# Designing a minibinder against MraZ

The target is the transcriptional regulator MraZ from Symbiobacterium thermophilum.

Target sequence: MGEFQHAIDAKGRLIIPAKLREGLGERFIATKGLDRCLFVFPLAEFEAVSQKLRGLGMSSSAARAFNRLFFSGATECELDPQGRILLPANLREYAGIQKDCVIVGVENRVEIWAAERWAEYSEEAGELYTEIAEKLGF

Starting binder: SDDELEAMARMLRMMRRLLRFMLRALEREAERGGGSRRIRREIRFLERMIEPAEVLLIIVEAELEARRERRRSQ

The predicted pose of the binder on its target:
């Protein structure tokens, strides 16, 4: 819940808003997310999601592609005393993060977006909503 | 077929984006107006709809990537 803007520092560290820290707990996993953002899960939630996905009966080739697309580079994180996490270079490259980030709290995780990607995503979603509302008479 | 999976992925991405947009709008309304019982119910409903869309999208994208990889290696 909520959108927060922060810049990554020169060492690749990003402050996590205080409002979101309790939900993450002490151990959490950063990994590749849908739409070229990062998902940051509390450790227990990462384990639950992983177990659910592995139980879905994907073919061996799909399971390997899934691991490559989403779990490649998964990194355990913890907050430093200043409330920051270190984002590894490979995750920053995947998400297109150079400096400005938007941090989004959702039900089961935190998402970290390059600010420009979040702006584009949000604009596209709003345009889609308007188009559908017009067709349905809302 | 690959065309059918691509269409499904596009539909799931758009549906997920729409549902998430609606959820964020309701969450902002709840913050401004002190969240009625109706608004909180709608928020929970959208959260429950978003999860299966995400799971299906992940599966479809994994299958599409697997098919793309086979084509590249031929």
């Amino acid at each position: 819940m909520g959108e927060f803007q922060h810049a990554i520092d020169a060492k690749g560290r990003l402050i996590i808003p205080a409002k979101l820290r309790e939900g993450l707990g002490e151990r959490f996993i950063a990994t590749k997310g849908l739409d070229r953002c990062l998902f940051v899960f509390p450790l227990a939630e990462f384990e639950a999601v992983s177990q659910k996905l592995r139980g879905l009966g994907m073919s061996s080739s799909a399971a390997r592609a899934f691991n490559r697309l989403f779990f490649s580079g998964a990194t355990e994180c913890e907050l430093d005393p200043q409330g920051r996490i270190l984002l590894p270079a490979n995750l920053r490259e995947y998400a297109g993060i150079q400096k400005d980030c938007v941090i989004v709290g959702v039900e089961n995780r935190v998402e970290i977006w390059a600010a420009e990607r979040w702006a584009e995503y949000s604009e596209e979603a709003g345009e889609l909503y308007t188009e559908i509302a017009e067709k349905l008479g809302f | 077929s690959d065309d059918e999976l691509e269409a499904m992925a596009r539909m799931l991405r758009m549906m997920r984006r729409l549902l998430r947009f609606m959820l964020r709008a309701l969450e902002r309304e709840a913050e401004r107006g002190g969240g009625s019982r109706r608004i909180r119910r709608e928020i929970r409903f959208l959260e429950r709809m978003i999860e299966p869309a995400e799971v299906l999208l992940i599966i479809v994208e994994a299958e599409l990537e697997a098919r793309r990889e086979r084509r590249r290696s031929q």

All structures and changes in binding described here are computed predictions, not measurements.

## The arginines of helix 1

The first variant makes the replacements R16W, R20G and E27I in binder helix 1, and ranks far worse than its parent, the starting design. W16 still lies against target L34 but cannot form the arginine's salt bridges to target D35 and E111. G20 gives up a salt bridge to E111 and a hydrogen bond to target Y121, while I27 stays against target M1. Binder R24 switches from target E3 to E111. Lost charge pairing is a likely cost, and glycine may also destabilize the helix.

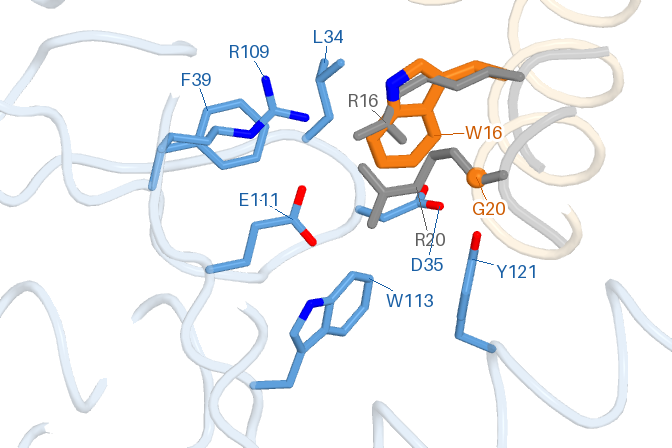
R16W and R20G near target L34, D35, E111 and Y121, with old side chains in gray, new ones in orange and target residues in blue. Each close-up shows one of several predicted models, with close polar atoms joined by dashes; the discussion ignores those that don't recur across predictions.

Combining R20Q, E31M and E61N gives a large predicted loss. The variant cannot be placed reliably on the target, so only the old contacts offer clues. Binder E31 and E61 hardly reach MraZ, whereas R20 pairs with target E111. That makes the neutral glutamine a reasonable suspect, though its effect is not isolated.

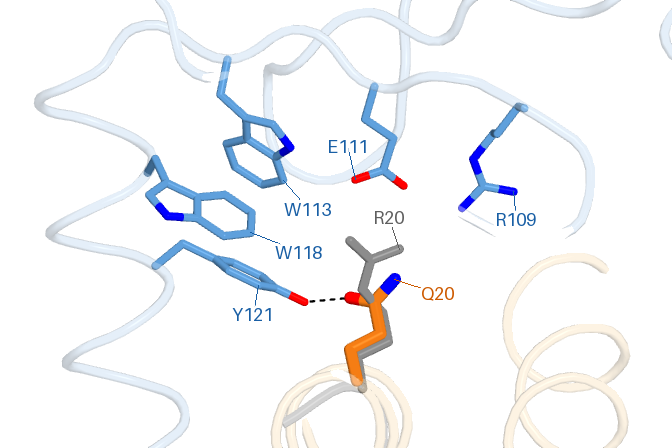
R20Q with target R109, E111, W118 and Y121.

With R17K, R20T and E47Y, the binder ranks worse. K17 keeps the salt bridge to target E124 but loses the one to D35, and T20 loses its link to target E111. On helix 2, Y47 rests against target V106 and E107 and hydrogen bonds to the E107 backbone. Those additions apparently do not make up for the reduced pairing with the target's acidic residues.

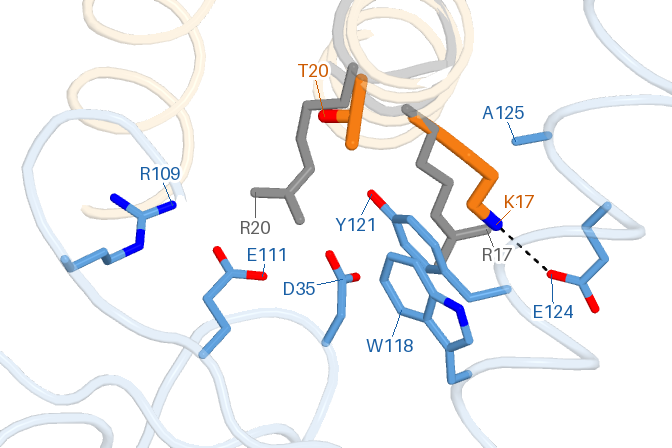
R17K and R20T beside target D35, E111, Y121 and E124.

## Helix 2 and the target's helical surface

R13K, E63Q and E65R together produce a predicted loss. Binder positions 13 and 63 only graze the target before and after. The clearer change is at 65, where glutamate contacts target A65 and L69 but arginine retains only A65. The lost packing may matter, as may bringing a positive charge near target R68.

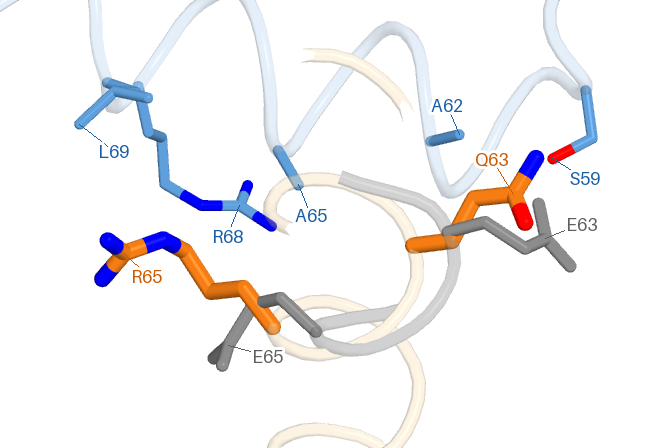
E65R and E63Q near target A62, A65, R68 and L69.

The variant carrying I59M, E63A and E69Q ranks about level with the parent and is not kept. M59 meets target L56 and M58, just as isoleucine does, and A63 remains peripheral. Q69 touches target R68 without the former salt bridge, while binder V55 gains contact with target L53 and L56. Extra packing may offset the lost charge pair, or neither may matter much.

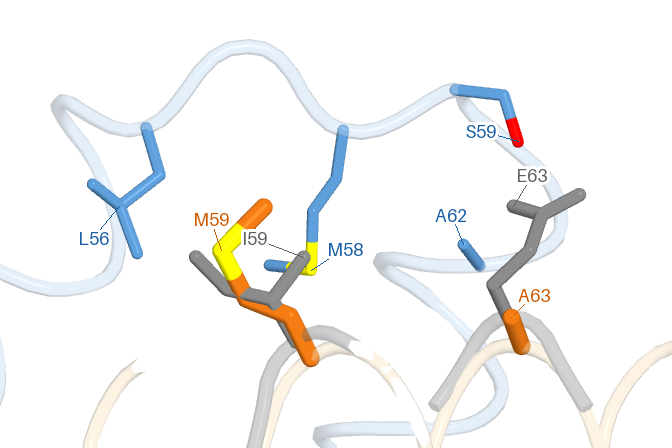
I59M and E63A with target L56, M58, S59 and A62.

Next come E47N, V55L and I59W, which bring a predicted gain and together define the new parent. Binder E47 sits uncomfortably near another acid, target E107, and asparagine exchanges that repulsion for a hydrogen bond. L55 settles against target K52 and L53, which the shorter valine only brushes. W59 keeps the same partners, target L56 and M58. Charge relief and closer packing are both plausible contributors, but they cannot be separated here.

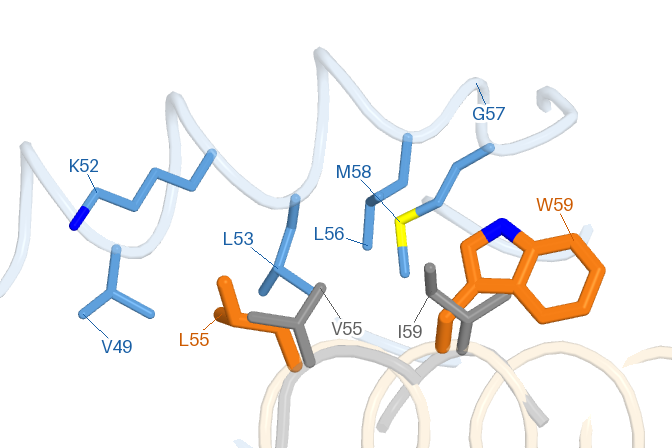
I59W and V55L beside target K52, L53, L56 and M58.

On this parent, R24I, E54F and E65P rank far worse, and no dependable bound arrangement emerges. The replacements remove the charges behind the salt bridges from binder R24 to target E3 and from binder E54 to target R109. Proline also lacks the backbone NH needed for helical hydrogen bonding, so P65 may distort helix 2 where it meets target A65 and L69.

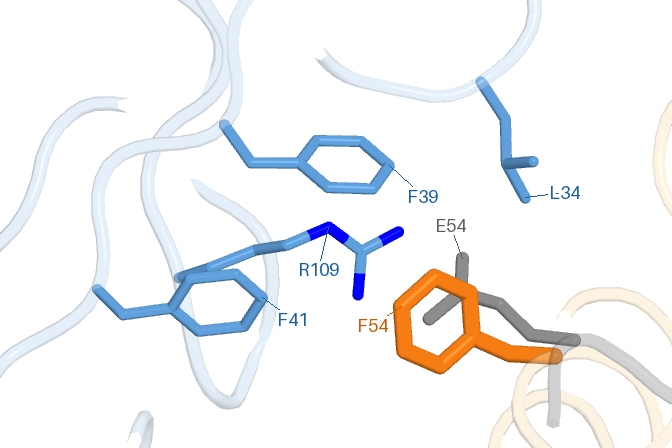
E54F among target L34, F39, F41 and R109.

## Charged and nonpolar contacts across both helices

A variant with R24L, L56K and E69R shows a predicted loss. L24 stays against target W118 but loses the salt bridge to E3 and the hydrogen bond to S122. Binder position 56 makes no consistent contact either way. R69 puts a positive charge beside target R68, turning attraction into repulsion. The charge changes at 24 and 69 are both credible causes.

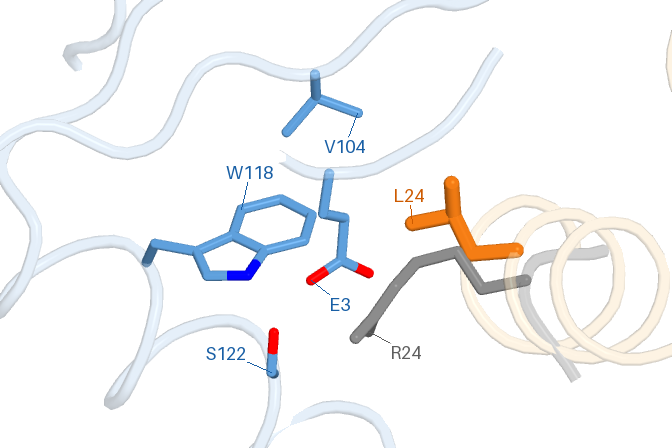
R24L with target E3, W118 and S122.

M14V, F21L and M22W, all in helix 1, rank worse than the parent. V14 no longer reaches target L128. Binder F21 lies across target A125, G126 and Y129, whereas leucine touches S122 and A125. Despite its size, W22 loses methionine's contact with target Y129. This surface seems to need a particular reach and shape, beyond simple hydrophobicity.

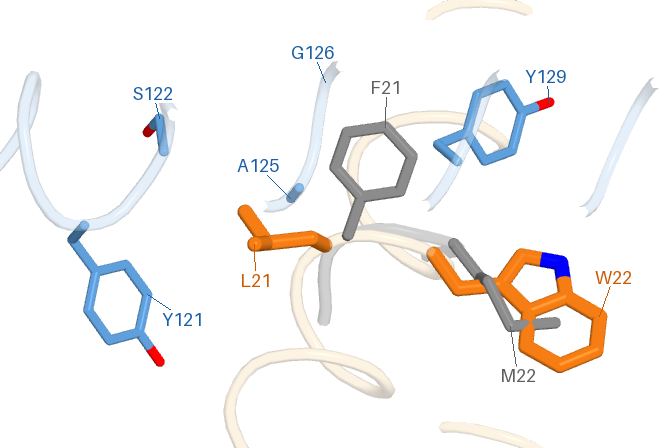
F21L and M22W near target S122, A125, G126 and Y129.

For R17I, E54M and L55F, the predicted loss is large. Each adds nonpolar contact: I17 with target A125, M54 with target F39, and F55 with target V49. However, position 17 loses its salt bridges to target D35 and E124, and position 54 loses its bridge to target R109. Binder R13 takes over D35 and E124, but that rearrangement and the added packing appear to be poor substitutes for the original pairs.

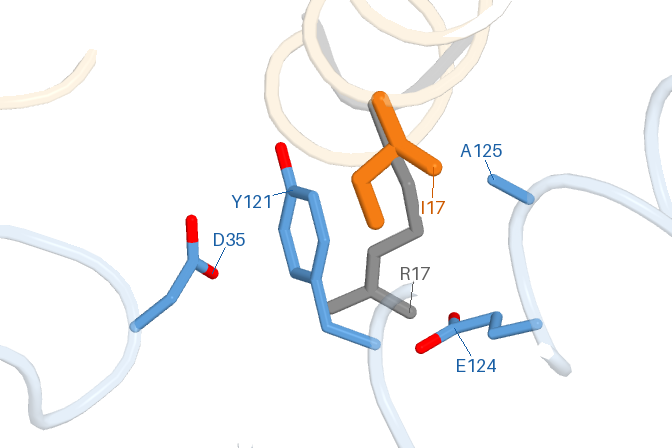
R17I beside target D35, Y121, E124 and A125.

Introducing R16K, R28W and E61D makes the design rank far worse. K16 retains target L34 and D35 but loses E111, perhaps because lysine cannot span partners as arginine's broad guanidinium group can. W28 finds no lasting contact, and the shorter D61 withdraws from target F70. Binder R24 also leaves target W118. Several modest disruptions may be adding up.

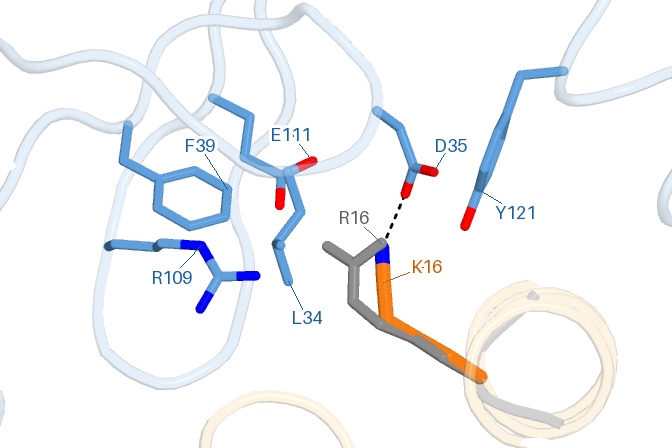
R16K with target L34, D35, R109 and E111.

The combination L18H, R28Q and E69R leads to a large predicted loss. H18 still contacts target Y129, but brings a polar ring to a mostly nonpolar patch. Q28 gives up only a marginal approach to target E3. R69 again faces target R68 with a like charge, so that repulsion and the polarity at 18 are the likelier explanations.

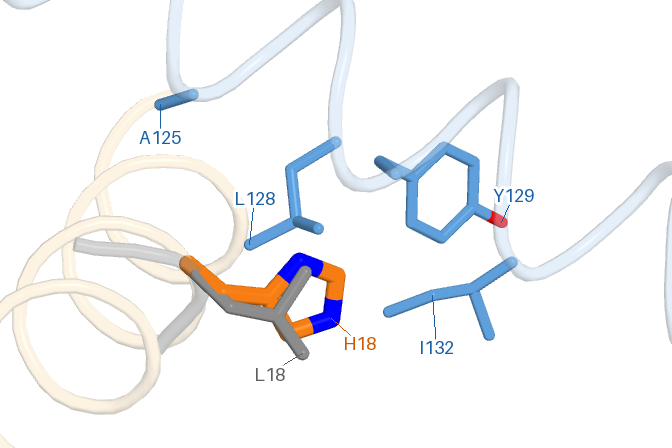
L18H among target A125, L128, Y129 and I132.

With N47Y, L55I and E65L, the variant ranks worse. Y47 adds contact with target V106 but loses asparagine's hydrogen bond to target E107. I55 extends its contacts to target V49 and L56, while L65 keeps target A65 and loses L69. The losses at 47 or 65 may be responsible, as may isoleucine's lower helix propensity. Touching more residues does not guarantee a better prediction.

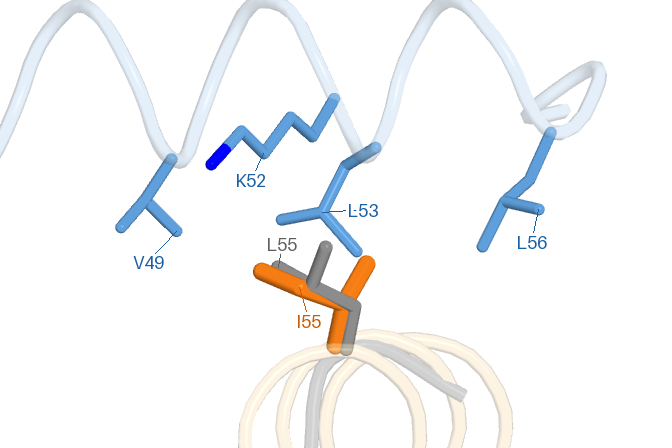
L55I against target V49, K52, L53 and L56.

R16S, R20S and R24Y result in a large predicted loss, with no trustworthy model of the complex. In the parent, these arginines supply salt bridges to target D35, E111 and E3. Neither serine nor tyrosine offers a positive charge, so helix 1 probably loses much of what positions it on MraZ.

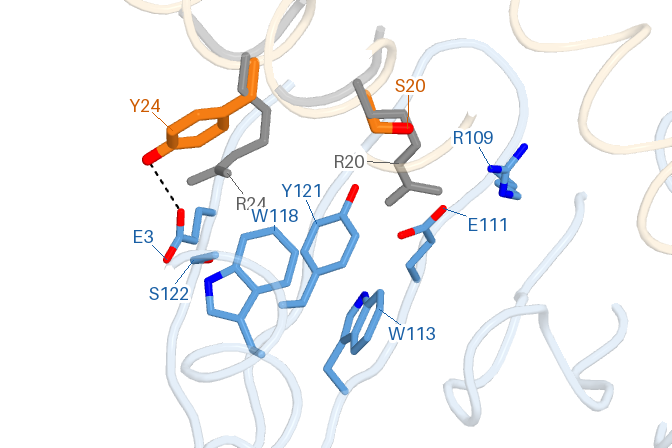
R24Y and R20S near target E3, E111, W118 and S122.

## Along the binding face of helix 2

The replacements E54D, W59A and E61M rank worse. D54 preserves the contact with target L34 and the salt bridge to R109. A59 keeps target M58 but not L56, and M61 remains against target F70. Elsewhere, binder R17 loses its bridge to target D35, N47 its hydrogen bond to target E107, and I58 its contact with F70. These scattered changes suggest a shift in how the binder sits, without identifying a cause.

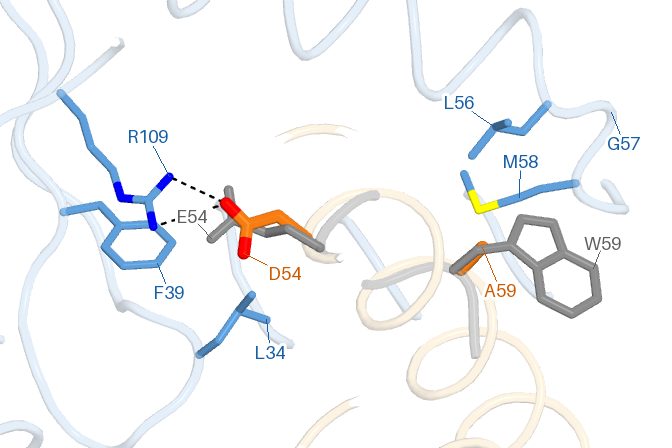
E54D and W59A with target L34, L56, M58 and R109.

Combining L56M, I58M and W59A yields a predicted gain, and this variant becomes the parent. Binder M56, like the leucine before it, has no regular target partner. Binder M58 keeps target L34, F66 and F70 but drops L53, and A59 touches only target M58. Binder E51 also comes near the like charge of target E45.

The contacts do not explain the gain. Flexible, unbranched methionine might fit the aromatic patch more comfortably, and both it and alanine favor helices. Since W59A also occurs in the preceding variant, it cannot simply be called beneficial.

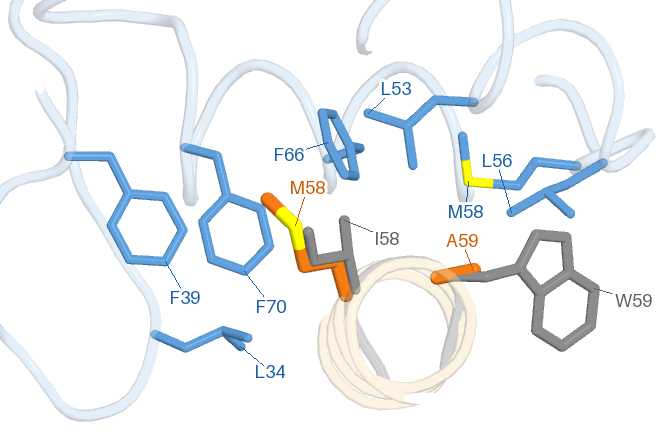
Binder I58M and W59A beside target L34, L56, M58, F66 and F70.

Against the new parent, M14K, E54V and E65Q rank worse. K14 and Q65 keep their predecessors' partners. V54 contacts target L34 and F39 but cannot pair with target R109, which binder E51 picks up instead. The hydrogen bonds from binder R20 to target Y121 and from N47 to target E107 also disappear. An acid at 54 may help organize this polar network.

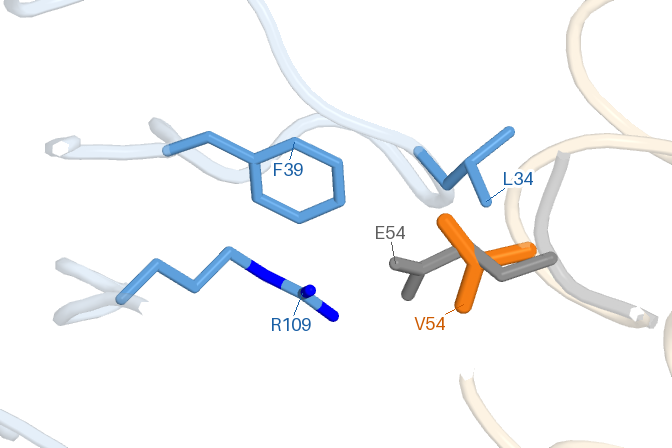
E54V with target L34, F39 and R109.

N47K, A66L and E69D give a predicted loss. K47 trades a hydrogen bond and packing with target E107 for a salt bridge, L66 stays against target S61, and D69 still pairs with target R68. Meanwhile, binder L18 loses target I132 and binder A59 loses target M58. The local chemistry looks reasonable, so the cost may lie in these more distant packing changes.

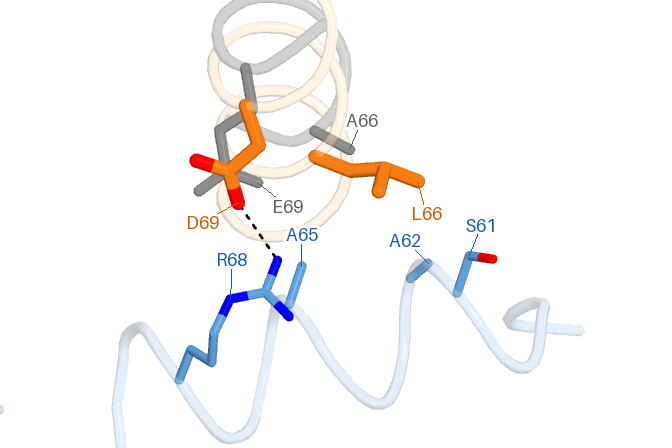
A66L and E69D near target S61, A62, A65 and R68.

## What MraZ wants from a binder

The best design overall: SDDELEAMARMLRMMRRLLRFMLRALEREAERGGGSRRIRREIRFLNRMIEPAELMLMAVEAELEARRERRRSQ

It carries E47N, V55L, L56M, I58M and I59A relative to the start, ranks far better than that design, and has a confidently predicted interface.

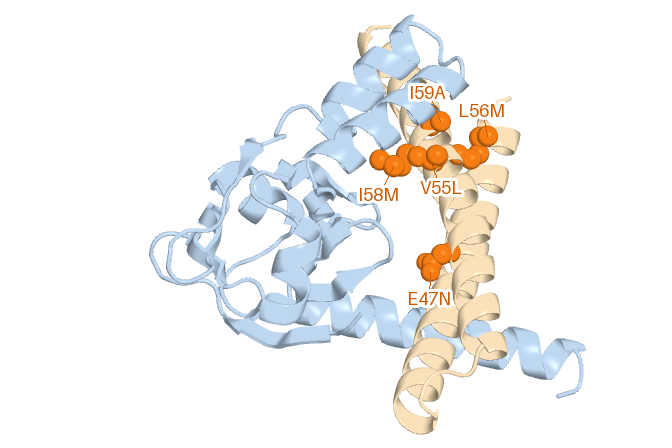
The final complex, with the target in pale blue, the binder in pale orange and side chains that differ from the start as orange spheres.

Because replacements come in groups, preferences at single positions are inferences. On binder helix 1, the predictions favor arginines at 16, 17, 20 and 24, facing the target's acidic D35, E124, E111 and E3. Beside them, they favor nonpolar M14, L18 and aromatic F21 against the target helix from A125 to I132.

On helix 2, they favor a neutral hydrogen bonding residue, asparagine, at 47 beside target E107, and glutamate at 54 opposite target R109. The nonpolar center has L55 against target K52 and L53, and methionine at 58 against target L34, F66 and F70, flanked by binder L57 and A62. Alanine suffices at 59 in that setting. Farther along, binder E65 against target A65 and L69 and binder E69 opposite target R68 are the favored choices, although glutamine at 69 appears tolerable.

The predictions argue against removing the helix 1 arginines, trading E54 for a nonpolar residue, placing positive charge near target R68, or putting glycine or proline within the helices. They favor refining the fit of helix 2 while keeping the charge pairs around it intact.